Client: The target is dephospho-CoA kinase from Bacillota: MANNVKVILIGGSPMIGKTTLATELALKYRYNCISTDDIGEIVQTIIDINPMKDFDYREYYIKNSVEKLIKETLKYHKEIWKPIKHLIEIHSEWSNPIIIEGWALYPKLLRNIDKSNIKCLWLIAGENVLEKRILDKKEFYKGASNKEKMISNYLKRSKWHNKKIYDEVVELDDDYIMIDKDLTKEELVDKAMQLLSGNSE

The starting antibody Fv, with heavy (HC) and light (LC) chains each numbered sequentially, is: VH: QVQLVQSGAEVKKPGSSVKVSCKASGGSLSNLAVSWVRQAPGQGLEWMGGILPLIDLTNYAQKFQGRVTITADESSAYMELSSLRSEDTAVYYCATSLDEDDEDVLAYWGQGTLVTVSS VL: DIQMTQSPSTLSASVGDRVTITCRASQNVKKFLAWYQQKPGKAPNLLIYKASTLHTGVPSRFSGSGSGTEFTLTISSLQPDDLATYYCQQSYRWITFGQGTKVEVK

This is the structural model for those sequences.
Amino acid sequence: MANNVKVILIGGSPMIGKTTLATELALKYRYNCISTDDIGEIVQTIIDINPMKDFDYREYYIKNSVEKLIKETLKYHKEIWKPIKHLIEIHSEWSNPIIIEGWALYPKLLRNIDKSNIKCLWLIAGENVLEKRILDKKEFYKGASNKEKMISNYLKRSKWHNKKIYDEVVELDDDYIMIDKDLTKEELVDKAMQLLSGNSE
Amino acid sequence: QVQLVQSGAEVKKPGSSVKVSCKASGGSLSNLAVSWVRQAPGQGLEWMGGILPLIDLTNYAQKFQGRVTITADESSAYMELSSLRSEDTAVYYCATSLDEDDEDVLAYWGQGTLVTVSS
Amino acid sequence: DIQMTQSPSTLSASVGDRVTITCRASQNVKKFLAWYQQKPGKAPNLLIYKASTLHTGVPSRFSGSGSGTEFTLTISSLQPDDLATYYCQQSYRWITFGQGTKVEVK
Repeated sequence: MANNVKVILIGGSPMIGKTTLATELALKYRYNCISTDDIGEIVQTIIDINPMKDFDYREYYIKNSVEKLIKETLKYHKEIWKPIKHLIEIHSEWSNPIIIEGWALYPKLLRNIDKSNIKCLWLIAGENVLEKRILDKKEFYKGASNKEKMISNYLKRSKWHNKKIYDEVVELDDDYIMIDKDLTKEELVDKAMQLLSGNSE
Repeated sequence: QVQLVQSGAEVKKPGSSVKVSCKASGGSLSNLAVSWVRQAPGQGLEWMGGILPLIDLTNYAQKFQGRVTITADESSAYMELSSLRSEDTAVYYCATSLDEDDEDVLAYWGQGTLVTVSS
Repeated sequence: DIQMTQSPSTLSASVGDRVTITCRASQNVKKFLAWYQQKPGKAPNLLIYKASTLHTGVPSRFSGSGSGTEFTLTISSLQPDDLATYYCQQSYRWITFGQGTKVEVK
């Protein structure tokens, strides 16, 4: 990877392996690492942006239409974009190198940022892999009043998010990793490092 | 479909400021992008800047950085241009995005506001 | 900034003619290109976005093509209502317009 890279951005849908990849790359490059989920939690202490504030999180997925879940996800991600952009710019300009990962990163939002020392990597799920991983997340659904409804709505919103990232990646001709079969951690890291090296030029 | 109505024509002296308003009806600006575009007499279109009202995120074309201020609320957007010169004589348009996803597509336009800067 | 150059600057055509307007970007703008029509004394109207997607209500005689640095707006059979100035606009990085192409009656 080029010596002047200060920020690595890793996007993709929940449960696709962004955090695992970000953690492994941070160890290898000795970079700091933060999730957009953590940024969102910090911002929520200052302004009221949490769409689930009036719900147990399981009831949020059960009682709302998929259309509403999608609309509120986009609004939430736009509301935390300004803090995320600021963090990218600080680390690009003068702070220590960082990896930022999260589902709140969108290819189109990054379009107007100076990327001379920034690398972006997008993880895209094959539909079968995404479905399998969402169904296998048993603890997330534990105690739900209607597990089938929660799973169905969460899966539909996740498929929408995955498609949105993919469509934007293709539109912008950005690099991505298609995850259409289970990869070992090592295989995922190797694919990512190959792309990060190729994109330096 | 959002409809945009702009404030009336203005005549200004060099060195002064102008503030043009853009009022939405038939919908809210909250989830749209709003851009300001000007057109000098006999000239083409020039993007000045824009705002995402939901998050108060502004972007300005480099040419206007430091002279333009764009603000908005849920029903109106405003553009203020300071230190006016004769070459700022133009029709000023507001325009909204097509939708929440295509914020860079200027789908719906106001009728325009003529600003004349003369001594 | 990304410069957008249209050609021709002025085009004379008869009703029924096929009209082609080109737009060249100084950098690769992928498919982030829109076309606008402006009649005298009126605000611009969106015709095409994403290089080739026709905006709702725009007649099917209008079409757009291209990607990267070269784009084309085509009017398959010019109508009297199409006599206007046409602008391209990139939005890959910020927003910039071409200088315009005026379509006149021959």

Consultant: All structures and binding outcomes here are computed, and none has been checked by experiment.

Client: After LC K50->N and LC R93->H, does the binder bind more or less avidly?

Consultant: Less avidly, the predictions suggest. LC K50 in CDR-L2 starts near the like-charged target K108, and LC R93 in CDR-L3 grazes target R111 through D114. Removing positive charge there looks sensible, but the variant cannot be placed reliably, so contacts don't explain the loss. The starting design remains the reference.

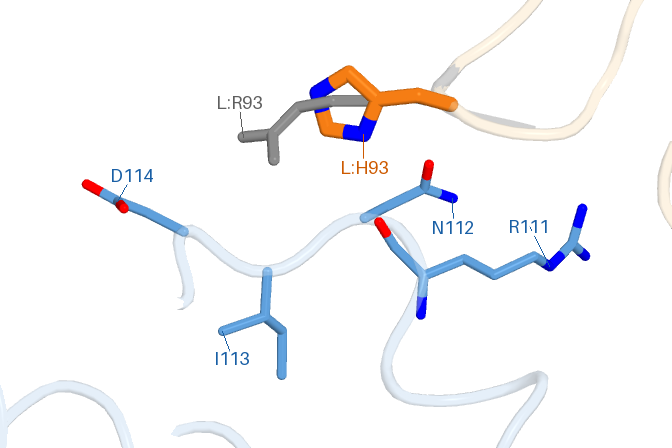
LC R93->H beside target R111, N112, I113 and D114, with the old side chain gray, the new one orange and target residues blue. Only one of the repeated predictions is pictured each time, with dashes for its possible hydrogen bonds; some don't hold up in repeat predictions, and the text doesn't count them.

Client: Rate HC D104->E with LC K30->Y as positive, negative or null for predicted affinity.

Consultant: Positive, most likely. In CDR-H3, HC D104 forms a salt bridge with target R111, and the longer glutamate reaches K108 as well. In CDR-L1, tyrosine gives up the lysine's bridge to target D173 but still lies against L172 and D173. HC D101 also gains a backbone hydrogen bond to target K108. Either change could be responsible, and both enter the reference.

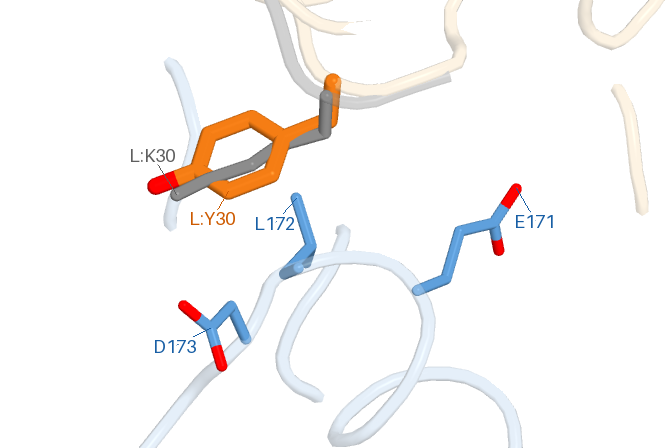
LC K30->Y with target E171, L172 and D173.

Client: Would swapping the reference for the HC L57->Y, LC F32->Y variant improve our hit?

Consultant: No, a predicted setback. HC L57 in CDR-H2 has no lasting contact, while LC F32 in CDR-L1 nestles against target K108, R111, E171 and L172. An added hydroxyl may fit poorly there, but without a dependable model of the complex that is a guess.

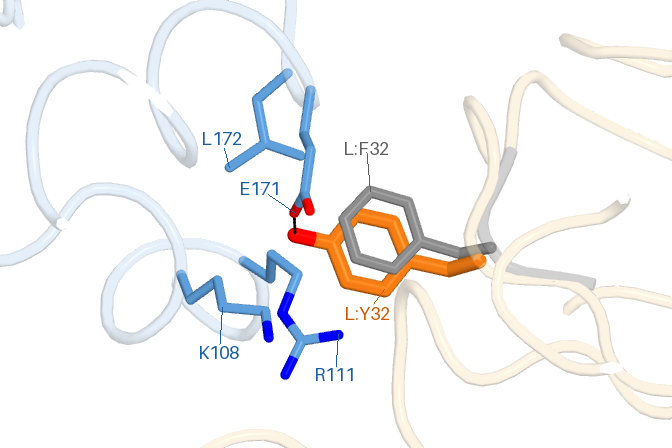
LC F32->Y among target K108, R111, E171 and L172.

Client: Do HC E100->D and HC D101->T, both in CDR-H3, make binding more or less avid?

Consultant: Less avid, according to the model. Aspartate keeps HC E100's backbone hydrogen bond to target K78. Threonine loses HC D101's salt bridge to target K164 and its hydrogen bond to K108, which it now only brushes. HC E104 also loses its bridge to target K108, so weaker pairing with these lysines may be the cost.

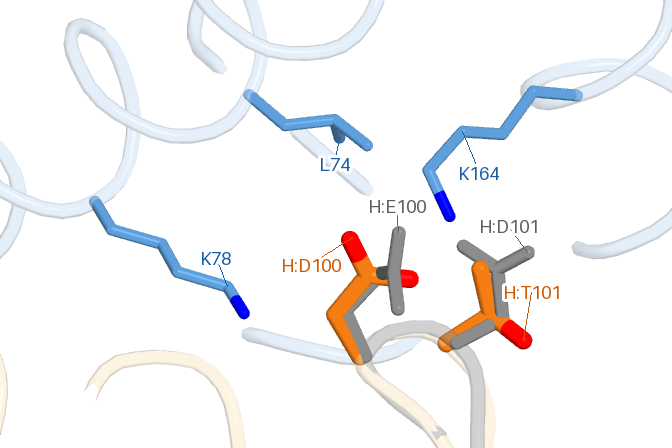
HC E100->D and HC D101->T with target L74, K78 and K164.

Client: How do you rate LC K50->N with LC S91->E?

Consultant: Probably negative for predicted affinity. LC K50 skims target E171, and asparagine holds no regular contact. In CDR-L3, glutamate retains LC S91's backbone hydrogen bond to target R111 but adds no salt bridge. LC Y92 gains a backbone hydrogen bond to that arginine, while HC E104 loses its bridge to target K108. An acid near a basic residue does not guarantee a pair.

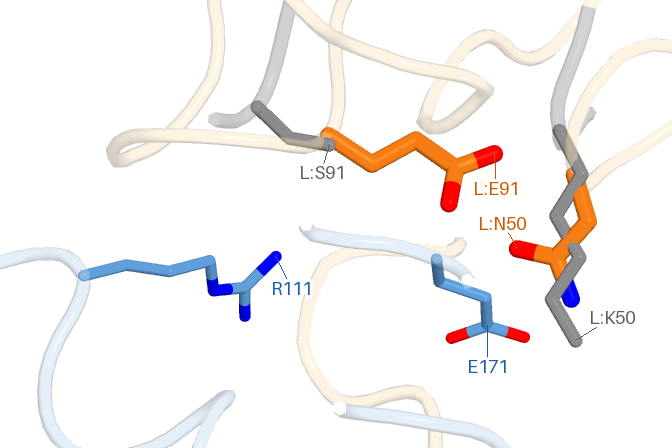
LC S91->E and LC K50->N with target R111 and E171.

Client: Would HC L54->F with LC F32->M be an improvement?

Consultant: No, a setback in the predictions. In CDR-H2, phenylalanine rests on target K75 as leucine does, and methionine keeps LC F32's neighbors. The differences lie elsewhere: HC D101 loses its hydrogen bond to target K108, and HC E104 loses its bridge to R111 and sits near the like-charged E171. Altered packing may be unsettling CDR-H3.

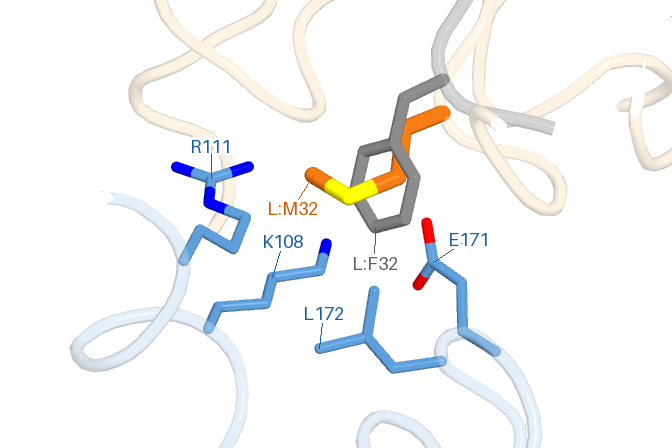
LC F32->M among target K108, R111, E171 and L172.

Client: After HC L57->H and LC F32->W, is binding more or less avid?

Consultant: Much less avid, by prediction. HC L57 has no regular contact to lose, whereas tryptophan puts a larger ring into LC F32's place against target K108, R111, E171 and L172. Crowding is plausible, but no trustworthy pose emerges to show it.

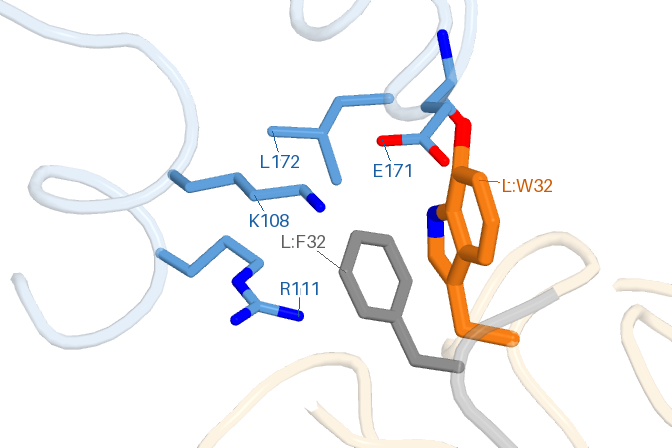
LC F32->W with target K108, R111, E171 and L172.

Client: Rate HC E103->Y together with LC W94->S.

Consultant: Strongly negative for computed affinity. In the reference, HC E103 in CDR-H3 bridges to target K78, and LC W94 in CDR-L3 leans on target N112 and makes a backbone hydrogen bond with it. The variant's placement is uncertain; losing a charge and a broad ring together may remove too much support.

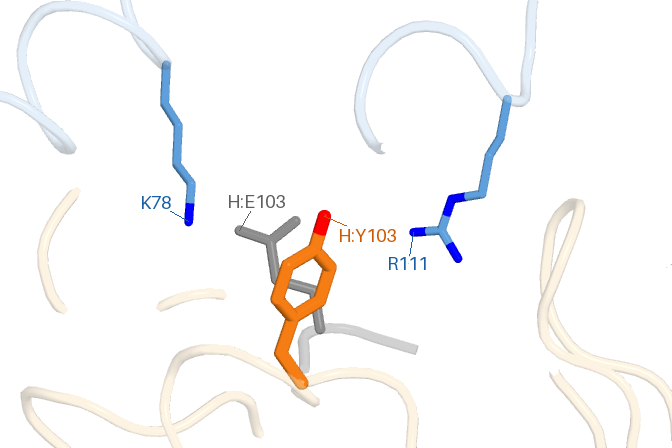
HC E103->Y with target K78 and R111.

Client: Would the HC L54->I, HC E100->P variant improve on the reference?

Consultant: No, it is expected to set us back. Isoleucine preserves the contact with target K75. Proline loses HC E100's backbone hydrogen bond to target K78 and hardly meets that residue. It also lacks an amide hydrogen and restricts the loop, making it the likelier cause, though neither change is tested alone.

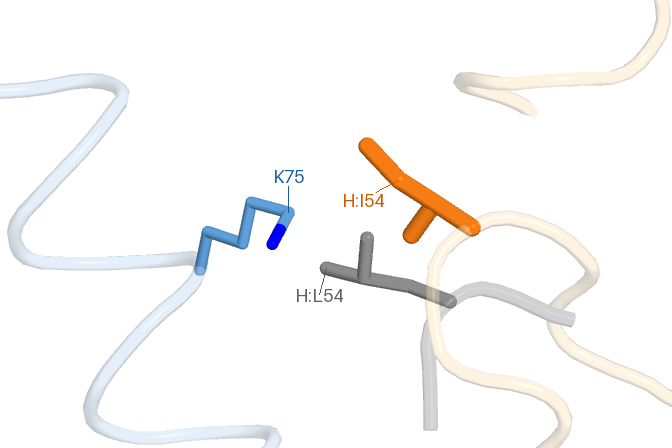
HC L54->I beside target K75.

Client: With HC D101->S and LC W94->Q, is binding more or less avid?

Consultant: Less avid, the model suggests. Serine keeps the backbone hydrogen bond to target K108 but drops the bridge to K164. Glutamine loses the tryptophan's hold on target N112, and HC E100 loses its hydrogen bond to K78. New contacts, including LC R93 against target N112 and an LC K50 bridge to E171, apparently fail to compensate.

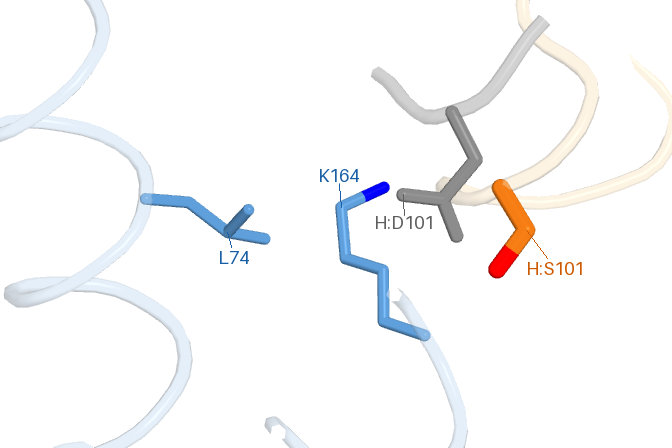
HC D101->S with target L74 and K164.

Client: What is your rating for HC I55->L with LC F32->Y?

Consultant: Heavily negative for predicted affinity. In the reference, HC I55 in CDR-H2 sits against K78 and E79 on a target helix; the variant has no credible pose. The earlier step with LC F32->Y falls less far, hinting that isoleucine's branching matters, although the accompanying changes differ.

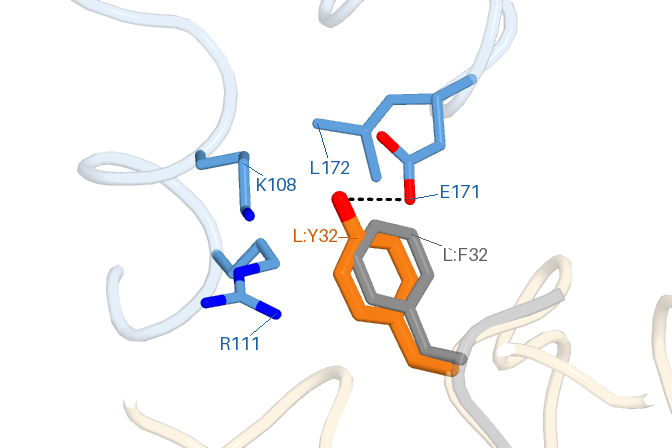
LC F32->Y beside target K108, R111, E171 and L172.

Client: Would adopting HC L54->N and HC E104->S improve our hit?

Consultant: No, a large predicted setback. Asparagine replaces the hydrophobic side chain lying on target K75, and serine lacks the charge that bridges to K108 and R111. Either loss could matter, and the modelled complex is too uncertain to separate them.

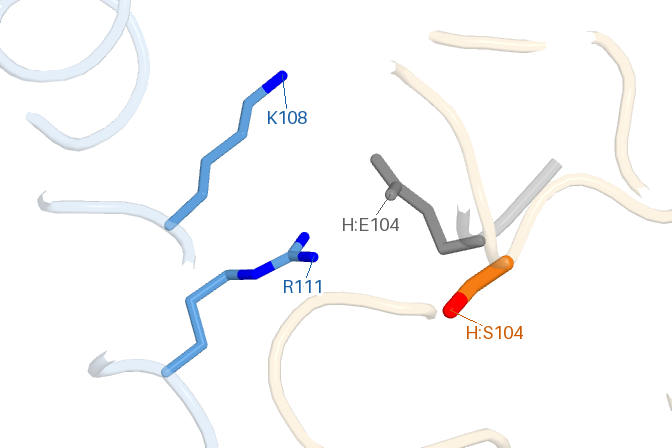
HC E104->S with target K108 and R111.

Client: After HC E104->R and LC Y30->I, does it bind more or less avidly?

Consultant: Far less avidly, as modelled. Arginine puts positive charge where glutamate pairs with target K108 and R111, and isoleucine replaces the ring against target L172 and D173. Repulsion is a reasonable inference, but there is no reliable pose to inspect.

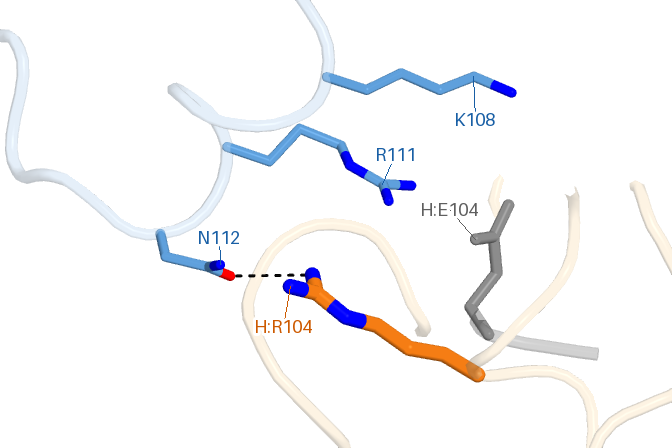
HC E104->R with target K108, R111 and N112.

Client: Rate HC I55->H combined with HC D102->E.

Consultant: Very negative, going by the predictions. Histidine puts a polar ring where isoleucine meets target K78 and E79. In CDR-H3, glutamate keeps the charge that HC D102 uses to pair with target K108, but lengthens the side chain. The variant is not convincingly placed, so the cause stays open.

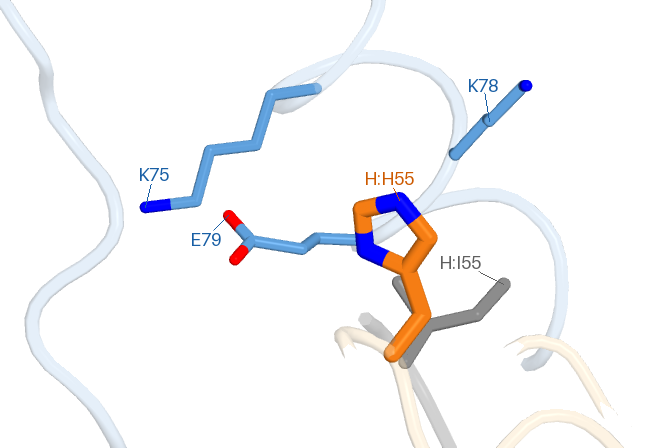
HC I55->H with target K75, K78 and E79.

Client: Would swapping in HC L52->E and HC D102->W be an improvement?

Consultant: Yes, a predicted improvement, and this becomes the reference. HC L52 in CDR-H2 has no stable contact, while glutamate bridges to target K78. Tryptophan trades the bridge to target K108 for packing against L74, Y106, L109 and K164, plus a backbone hydrogen bond to R111. That largely hydrophobic patch plausibly suits a big ring, though the changes share the credit.

The surroundings shift too. HC E100 and HC E103 lose their bonds to target K78, HC D101 bridges to target K108 while HC E104 stops doing so, and HC D56 gains a backbone hydrogen bond to target K82.

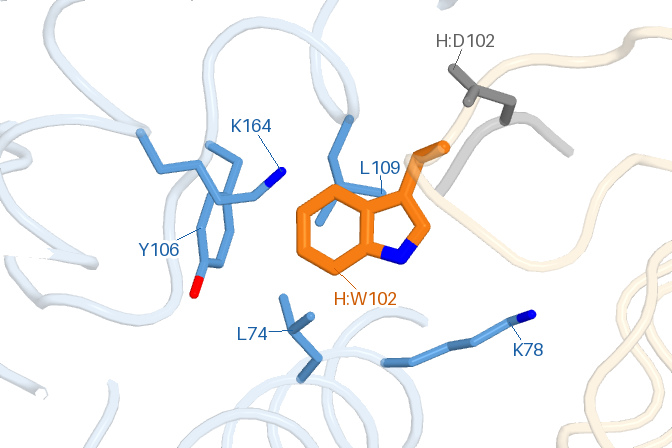
HC D102->W with target L74, K78, Y106, L109 and K164, the old binder laid onto the new pose.

Client: Following HC L57->E and HC E103->D, is binding more or less avid?

Consultant: More avid, the predictions indicate, so both are carried forward. HC L57 now rests on target K82, whereas glutamate just reaches K85. Like HC E103 before it, aspartate bridges to target K108 while near the like-charged E171. HC E100 gains contact with target L74 and LC K50 bridges to E171, but HC D101's bridge to K108 and HC D56's hydrogen bond to K82 disappear. These trades don't clearly explain the gain.

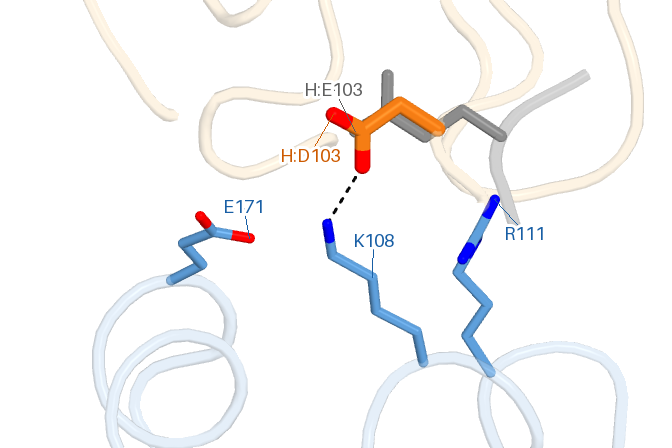
HC E103->D with target K108, R111 and E171.

Client: Rate HC D101->N with LC Y30->R.

Consultant: Likely positive for predicted affinity, and both are kept. Asparagine preserves the backbone hydrogen bond to target K108; the aspartate has no salt bridge left in this reference, so its charge may be dispensable. Arginine keeps the tyrosine's packing on target L172 and D173 and adds a hydrogen bond to L172's backbone. HC I55 also meets target W81 and HC D56 bridges to K82, while LC F32 slips off R111. Neither change can be credited alone.

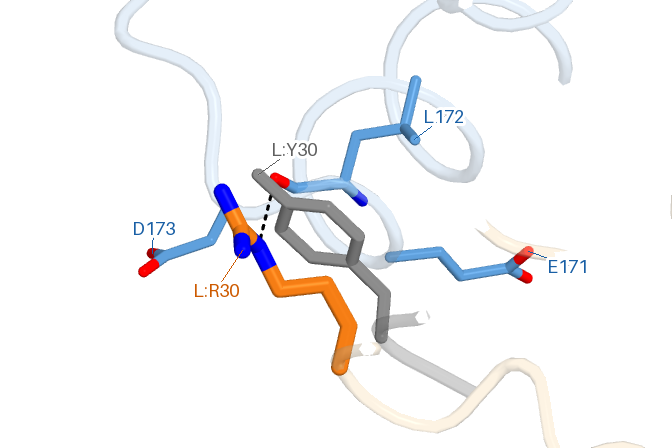
LC Y30->R with target E171, L172 and D173.

Client: Which design is best overall?

Consultant: That last reference, predicted to bind far better than the start, with a confidently modelled interface: VH: QVQLVQSGAEVKKPGSSVKVSCKASGGSLSNLAVSWVRQAPGQGLEWMGGIEPLIDETNYAQKFQGRVTITADESSAYMELSSLRSEDTAVYYCATSLDENWDEVLAYWGQGTLVTVSS VL: DIQMTQSPSTLSASVGDRVTITCRASQNVRKFLAWYQQKPGKAPNLLIYKASTLHTGVPSRFSGSGSGTEFTLTISSLQPDDLATYYCQQSYRWITFGQGTKVEVK

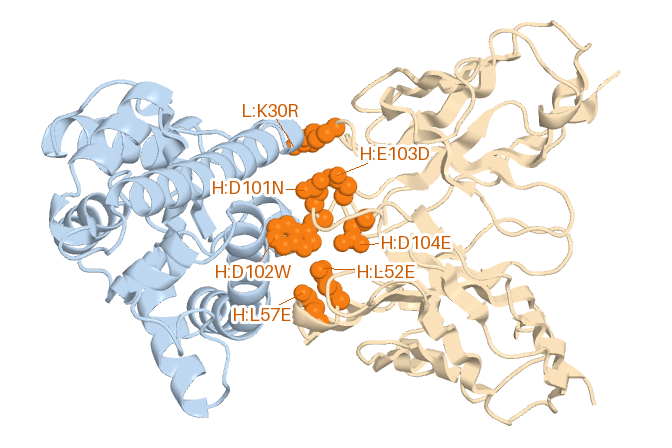
The whole final complex, with the target pale blue, the binder pale orange and side chains that differ from the start as orange spheres.

Client: What does this target want from a binder?

Consultant: The predictions favor acids facing its lysines, with hydrophobic anchors among them. In the final model, HC E52 and E100 pair with target K78, HC D56 with K82, HC E57 with K85, and HC D103 with K108. HC W102 covers the patch around target L74, Y106 and L109, while HC L54 and I55 lie along the helix at K75, K78 and W81. HC N101 supplies a backbone hydrogen bond without needing a charge.

On the light chain, they favor LC F32 against target K108, E171 and L172, LC W94 at N112, and backbone hydrogen bonds from LC S91 and Y92 to R111. Near the acidic target E171 and D173, positive side chains fit: LC K50 and R30.

They discourage replacing LC F32, LC W94, HC L54 or HC I55, even conservatively, as well as proline at HC 100 and removing or reversing the charge at HC 104. Every step makes paired changes, so these preferences for individual positions remain inferences.